Target, the region 4 type 2 domain-containing protein of the bacterial RNA polymerase sigma factor 70 family: MSAVIASEAARARMMMEQLPEKQRLAIAFRIDEGMSFREVGEMIGSSESAARVNYFHGIRRLRDLME

Starting binder, a nanobody (VHH): QVQLQESGGGLVQAGGSLRLSCAASERIPPDYYVGWFRQAPGREREFLAQILWIGALTYYAESVKDRTTISRDNAKNTVYLEMNNLNADDTGIYFCAARDSALGDGLSGWDYWGQGTQVTVSS

Folding the sequences together gives this model.
């Protein structure tokens, strides 16, 4: 399969599968659903601050994977 | 600090399309959103769409998502907004804005704003 077929967003979502679950979910709820960190926390069973930390670490790891 | 400048506004026929550009003065960090808003006279600024720089991951306001596309060109440090099937309700000043995606919640945390570009839809 050539890389020309996959969009940049599709690549990012494939790389997100390599993240720890709470980090992946925090990104997905924040980005795809437009949720506040309080709402993300409610969805993943964590506090607002823990959701923000998971998001922060998830985004940094995603950046590294996409390079 | 990032400076944003919109372009591409003007007079557009109803049923037509707009394509706006938002050029950033500096490289957009991977963890930033760039987004588009609009403001009709006498109304509050309305969120339209945003794009996370890393992965070009998008999110759209429900009211416009069926006819709107946000995209970006990393090499040009530029974000684009396309909106189709325009009508008079789409008239207003269109703004681009940027924020750290990890800071703030909802629409209120946008720290950097362009000056806006006028779009006027005529019948």
């Amino acid at each position: 399969m050539s890389a020309v077929i996959a969009s940049e967003a599709a690549r990012a979502r494939m790389m997100m599968e390599q993240l720890p679950e709470k980090q992946r979910l925090a990104i997905a709820f924040r980005i795809d659903e437009g949720m506040s960190f309080r709402e993300v926390g409610e969805m993943i069973g964590s506090s607002e601050s823990a959701a923000r930390v998971n998001y922060f670490h998830g985004i940094r790891r995603l950046r590294d994977l996409m390079e | 600090q990032v400076q944003l400048q919109e372009s591409g506004g003007g007079l557009v026929q109803a049923g037509g399309s707009l394509r706006l550009s938002c050029a950033a003065s500096e490289r957009i960090p991977p963890d930033y959103y760039v987004g588009w808003f609009r403001q009709a006279p006498g109304r509050e600024r309305e969120f339209l769409a945003q794009i996370l720089w890393i992965g070009a991951l998008t999110y759209y306001a429900e009211s416009v998502k069926d006819r709107t596309t946000i995209s970006r060109d990393n090499a040009k440090n530029t974000v684009y907004l396309e909106m189709n099937n325009l009508n008079a309700d789409d008239t207003g000043i269109y703004f681009c804005a940027a924020r750290d995606s990890a800071l703030g919640d909802g629409l209120s945390g946008w720290d950097y704003w362009g000056q806006g570009t006028q779009v006027t839809v005529s019948s």

The site was mostly helical. The binder's CDR1 and CDR2 met a largely nonpolar target surface around Ala9, Ile31, Leu62 and Met66, bordered by Arg63, while CDR3 engaged the target's Arg30, Arg52 and Tyr55. Numbering runs sequentially along each chain, not by an antibody scheme. All structures and outcomes here came from prediction, and none from measurement.

## Variant 1

Mutating proline 30 to tyrosine in CDR1 was predicted to boost binding. Proline had only rested against the target's Arg63; tyrosine also hydrogen-bonded to it and reached the target's Ile59. A ring tipped with a hydroxyl probably suited this mixed surface. The variant became the parent sequence.

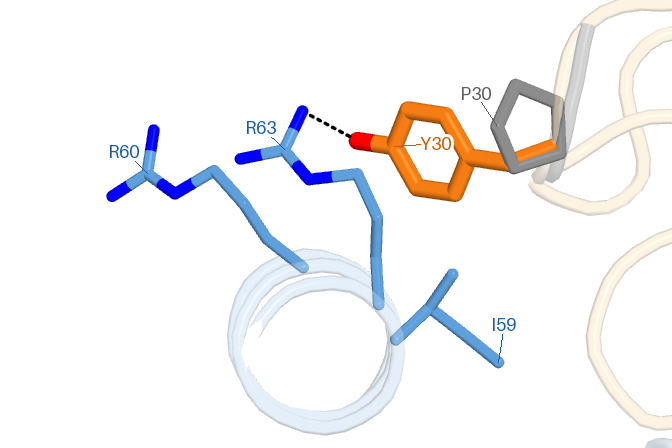
Proline 30 (gray) to tyrosine (orange), with target Ile59, Arg60 and Arg63 in blue. Dashes in these pictures mark polar contacts in a single prediction; some don't hold up in repeat predictions, and the text doesn't count them.

## Variant 2

Aspartate 31 to glycine, leucine 57 to glutamate and serine 101 to arginine together ranked far lower than the parent sequence. No reliable complex emerged. Glutamate may have been too polar for the target's Ala9, Ala12 and Ile31, and arginine too large for the spot where serine had hydrogen-bonded to the target's Tyr55.

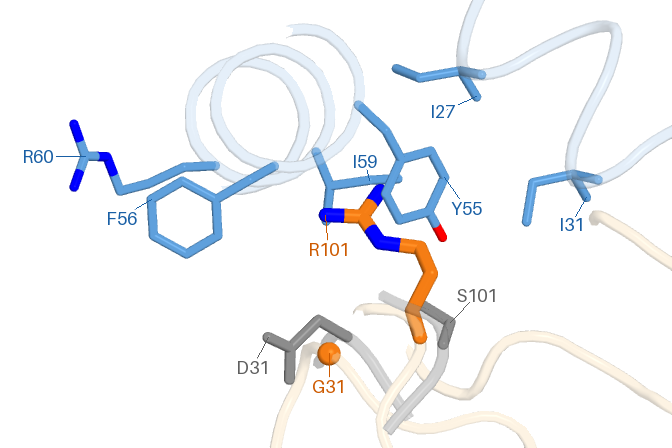
Serine 101 to arginine and aspartate 31 to glycine, overlaid on the parent pose near target Ile31, Tyr55 and Ile59.

## Variant 3

Aspartate 31 to glycine, isoleucine 54 to leucine and glycine 55 to proline were predicted to diminish binding sharply. The binder could not be placed with confidence. Its Gly55 had formed a backbone hydrogen bond with the target's Ala9, which rigid proline, lacking an amide hydrogen, might have disrupted.

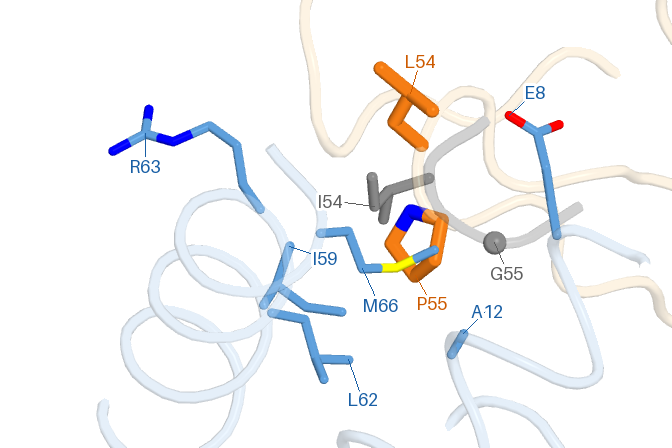
Glycine 55 to proline and isoleucine 54 to leucine, near target Glu8, Ala12 and Leu62.

## Variant 4

With isoleucine 54 to leucine and glycine 55 to alanine, both in CDR2, the design ranked higher. Leucine kept the target's Leu62 and Arg63 as neighbors and exchanged Met66 for Ile59. Alanine lost the backbone bond and only grazed the target's Glu8, Ala9, Ala12 and Met66. The nonpolar fit may have improved, though neither mutation was tested alone. Both were carried forward.

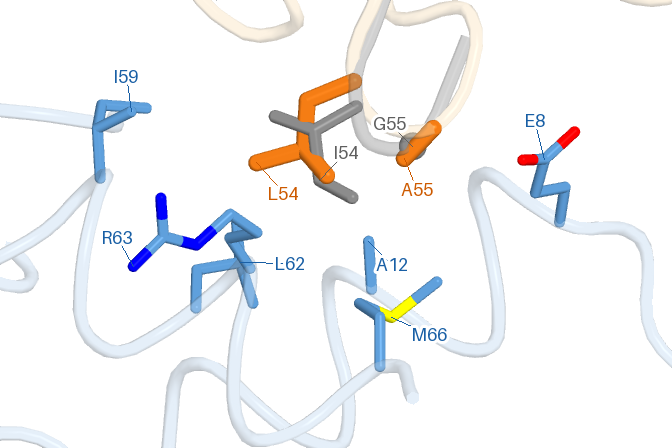
Isoleucine 54 to leucine and glycine 55 to alanine, near target Ala12, Ile59, Leu62 and Met66.

## Variant 5

A variant combining tyrosine 30 to proline and leucine 54 to phenylalanine was predicted to bind worse. Position 30 lost its contact with the target's Ile59 and its hydrogen bond to Arg63. The gains, including phenylalanine reaching the target's Met66 and a salt bridge from binder Asp31 to target Arg63, apparently did not compensate.

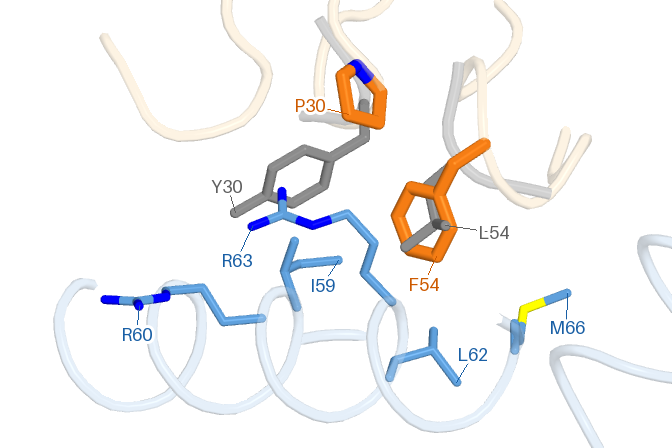
Leucine 54 to phenylalanine and tyrosine 30 to proline, beside target Ile59, Arg63 and Met66.

## Variant 6

Alanine 102 to valine in CDR3 left the ranking essentially unchanged. Valine kept the backbone bond to the target's Arg52 and extended side-chain contact from Tyr55 to Arg52 and Phe56. Binder Tyr30 lost its hydrogen bond to target Arg63, perhaps offsetting this. The parent sequence was retained.

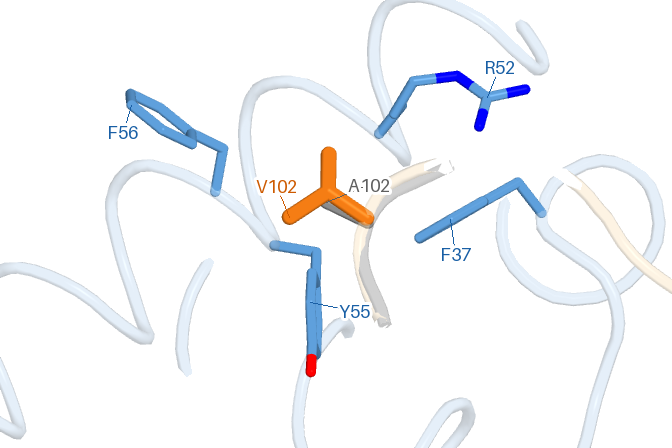
Alanine 102 to valine, among target Phe37, Arg52, Tyr55 and Phe56.

## Variant 7

Pairing alanine 55 to glutamate with serine 101 to leucine was predicted to diminish binding greatly. Without a trustworthy pose, the cause was uncertain. Glutamate could have been repelled by the target's Glu8, and leucine lacked the hydroxyl that had bonded to the target's Tyr55.

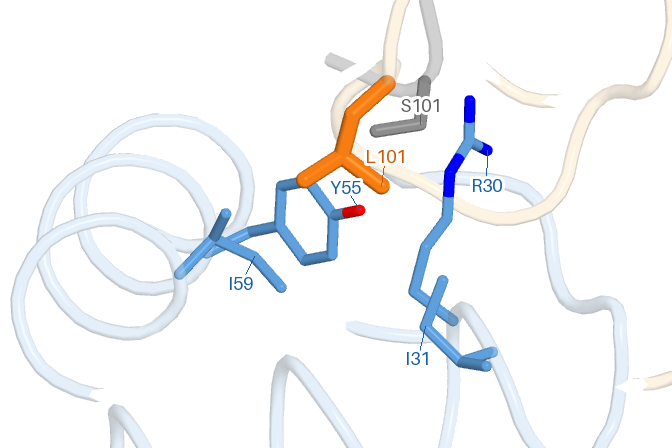
Serine 101 to leucine, overlaid on the parent pose near target Arg30, Ile31 and Tyr55.

## Variant 8

Tyrosine 30 to proline, leucine 54 to methionine and glycine 104 to serine ranked much lower as a set. Proline again gave up the hydrogen bond to the target's Arg63, while methionine kept leucine's partners. Serine traded a backbone bond to the target's Arg30 for a hydrogen bond to Arg52. Binder Ala55 and Leu103 gained backbone bonds, so the contacts did not readily explain so large a drop.

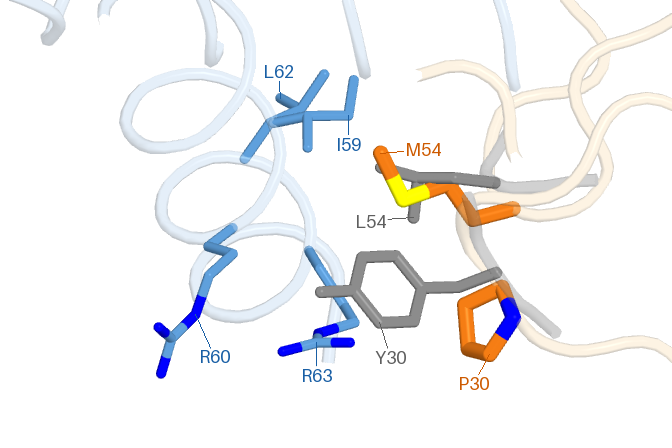
Leucine 54 to methionine and tyrosine 30 to proline, beside target Ile59, Leu62 and Arg63.

## Variant 9

Glycine 104 to glutamate ranked level with the parent sequence and was not kept. Glutamate lay against the target's Phe37 but approached the similarly charged Glu48. The backbone bond to the target's Arg30 passed from position 104 to binder Leu103, suggesting that CDR3 could absorb the change.

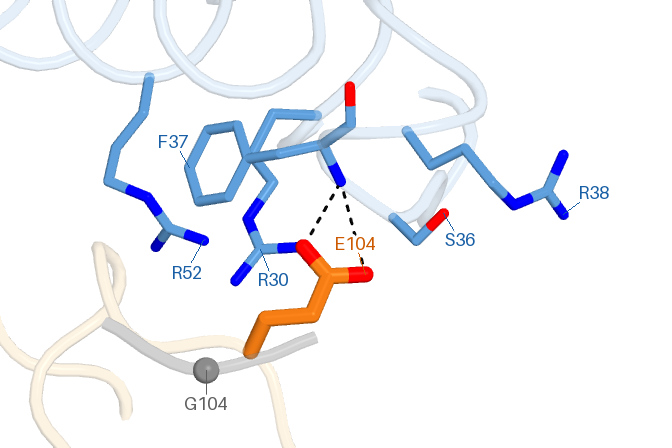
Glycine 104 to glutamate, near target Arg30, Phe37 and Arg52.

## Variant 10

Carrying tyrosine 30 to aspartate, leucine 54 to phenylalanine and alanine 55 to arginine, this variant was predicted to bind far worse. Aspartate scarcely reached the target's Arg63, and positions 30 and 54 both lost the target's Ile59. Those losses may have outweighed arginine's closer contact with the target's Glu8, Ala12 and Met66 and its backbone bond to Ala9.

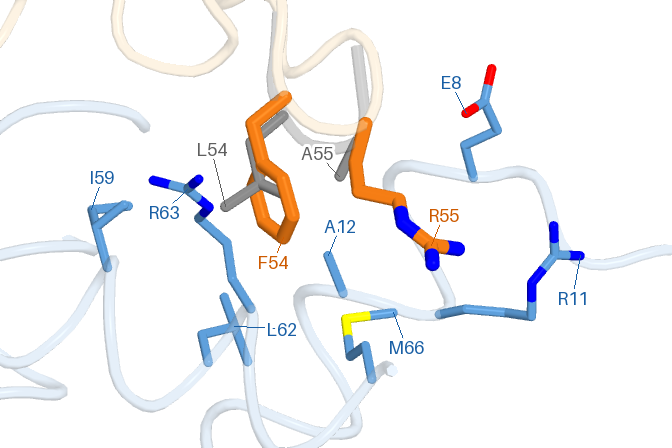
Alanine 55 to arginine and leucine 54 to phenylalanine, near target Glu8, Ala12, Leu62 and Met66.

## Variant 11

Tyrosine 30 to serine, threonine 58 to valine and serine 101 to threonine sent the ranking far lower. Thr101 preserved serine's hydrogen bonds and added contact with the target's Ile31, while position 58 lost only a faint touch on that residue. The likeliest cost was at position 30, where short serine missed the target's Ile59 and merely brushed Arg63.

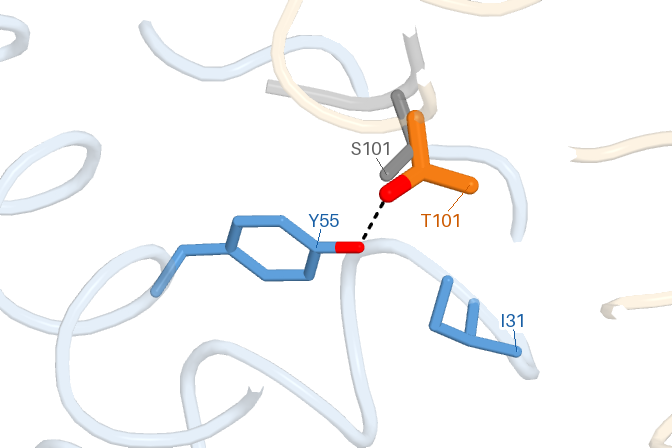
Serine 101 to threonine, with target Ile31 and Tyr55.

## Variant 12

Aspartate 31 to valine, alanine 55 to histidine and glycine 106 to threonine were predicted to diminish binding severely. No dependable pose was found. Histidine may have crowded the target's Glu8, Ala12 and Met66. Binder Gly106 had made no lasting target contact, but replacing it could have reshaped CDR3.

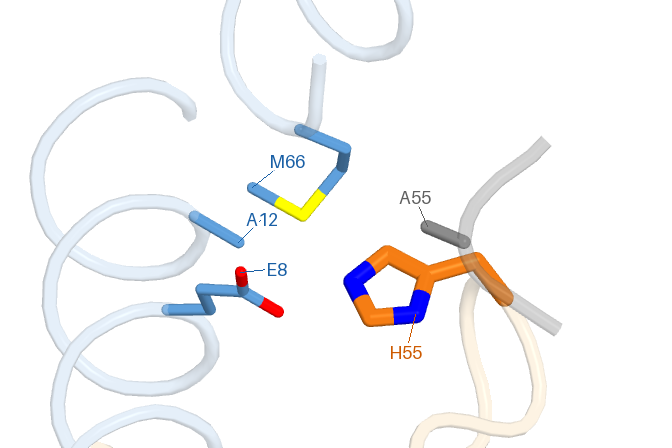
Alanine 55 to histidine, near target Glu8, Ala12 and Met66.

## Variant 13

On its own, leucine 54 to phenylalanine ranked lower. The ring retained the target's Ile59, Leu62 and Arg63 and added Met66, yet binder Tyr30 lost its hydrogen bond to target Arg63. The extra bulk may have disturbed the arginine that both binder residues shared, so touching more of the target brought no advantage.

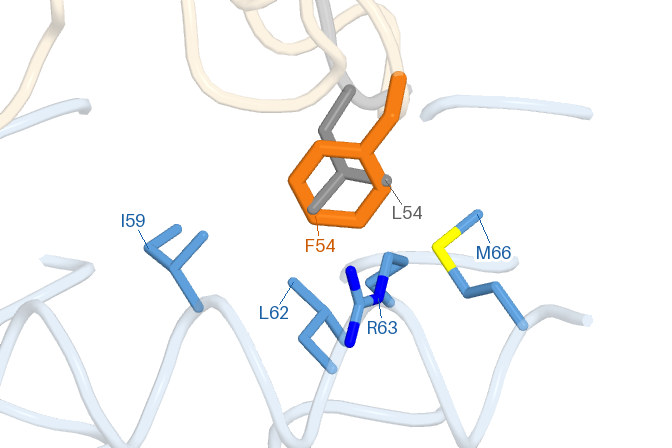
Leucine 54 to phenylalanine, among target Ile59, Leu62, Arg63 and Met66.

## Variant 14

Tyrosine 59 to arginine in CDR2 made little difference to predicted binding. Arginine lay along the target's Asp32, Glu33 and Gly34, as tyrosine had, and formed no salt bridge despite the acidic neighbors. Tyrosine was kept.

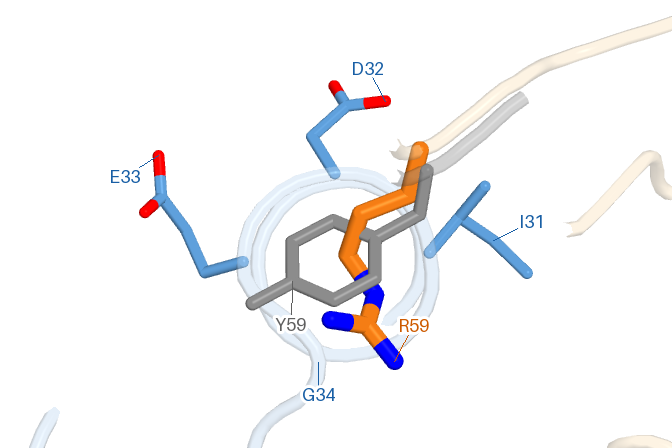
Tyrosine 59 to arginine, beside target Asp32, Glu33 and Gly34.

## Variant 15

After tyrosine 59 to phenylalanine, the ranking held about steady. The ring still met the target's Glu33 and Gly34 but no longer Asp32, suggesting that the hydroxyl contributed little. The parent sequence stood.

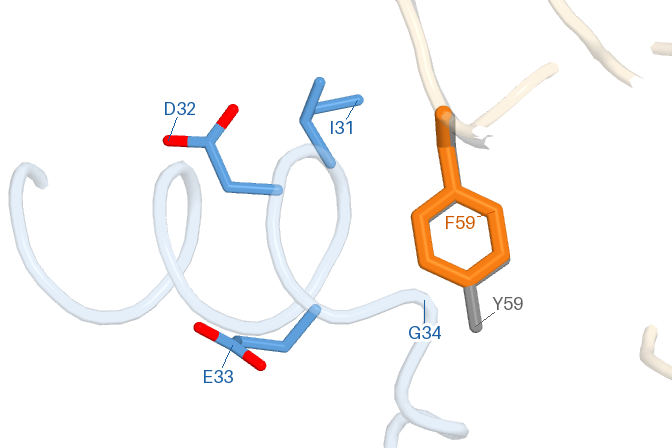
Tyrosine 59 to phenylalanine, beside target Asp32, Glu33 and Gly34.

## Variant 16

Together, tyrosine 33 to phenylalanine, arginine 99 to lysine and alanine 102 to valine were predicted to boost binding. Phe33 in CDR1 kept contact with the target's Ile31 and added Arg30, while Lys99 left a positive charge near that same arginine. Valine again spread across the target's Arg52, Tyr55 and Phe56. Backbone bonds also formed from binder Ala55 to target Ala9 and from binder Leu103 to target Arg52.

Since valine alone had been neutral, the gain probably required at least one of the other mutations. All three entered the parent sequence.

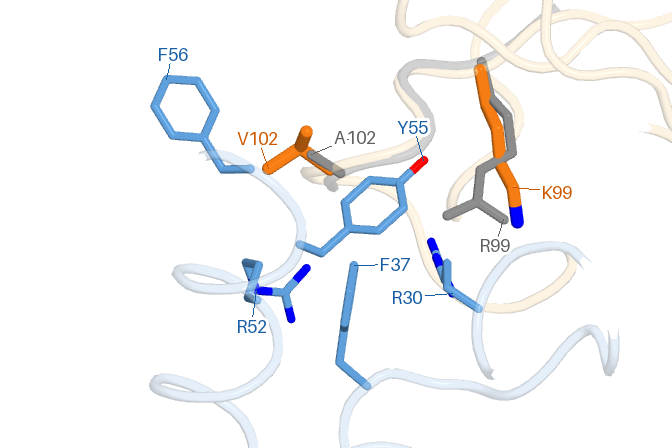
Alanine 102 to valine and arginine 99 to lysine, near target Arg30, Arg52, Tyr55 and Phe56.

## Variant 17

With phenylalanine 33 to asparagine and leucine 57 to tyrosine, the nanobody was predicted to bind much worse. Small, polar asparagine lost contact with the target's Arg30 and Ile31. Tyrosine kept the target's Ala9 and Ile31 and added Ala12 and Arg13, while binder Tyr59 lost target Asp32. Removing the ring at 33 was a plausible cause, though crowding at 57 could not be excluded.

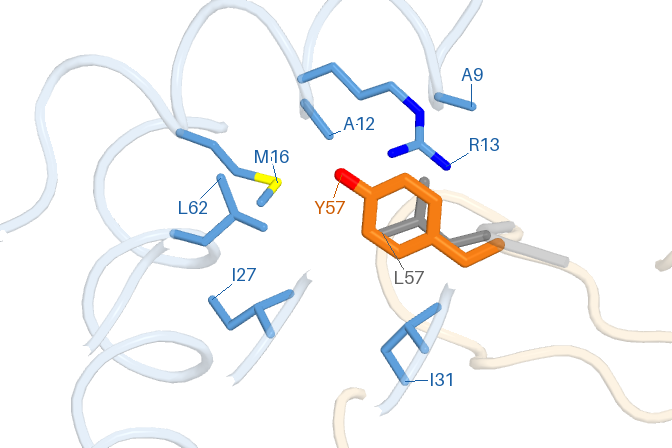
Leucine 57 to tyrosine, among target Ala9, Ala12, Arg13 and Ile31.

## Final design

Variant 16 was the best overall and ranked far higher than the start, with a confidently predicted interface. Its mutations had introduced Tyr30, Phe33, Leu54, Ala55, Lys99 and Val102.

Final sequence: QVQLQESGGGLVQAGGSLRLSCAASERIPYDYFVGWFRQAPGREREFLAQILWLAALTYYAESVKDRTTISRDNAKNTVYLEMNNLNADDTGIYFCAAKDSVLGDGLSGWDYWGQGTQVTVSS

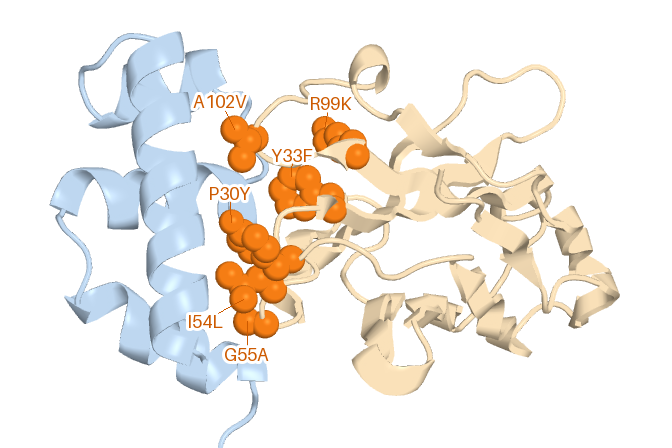
The final complex, with the target pale blue, the binder pale orange and side chains changed from the start as orange spheres.

The predictions favored a binder that covered the target's nonpolar patches while hydrogen-bonding to the arginines beside them. Tyrosine at binder position 30, against target Ile59 and Arg63, had the clearest support. Other preferences came from combinations: a ring at 33 over target Arg30 and Ile31, leucine at 54 against target Ile59 and Leu62, and a small residue at 55 beside target Ala9.

In CDR3, the favored model placed a small hydroxyl side chain at 101 against target Tyr55 and a compact hydrophobic one at 102, with backbone bonds to target Arg30 and Arg52. Binder Asp105 formed salt bridges to both arginines, framework Arg72 paired with target Glu8, and binder Leu52 and Leu57 covered target Ile31, though none of these was probed alone. Binder positions 59 and 104 tolerated the single mutations tried.

The predictions disfavored phenylalanine at 54. They also ran against combinations that removed the ring at 30 or 33, put proline or a large side chain at 55, placed glutamate or tyrosine at 57, or set arginine or leucine at 101.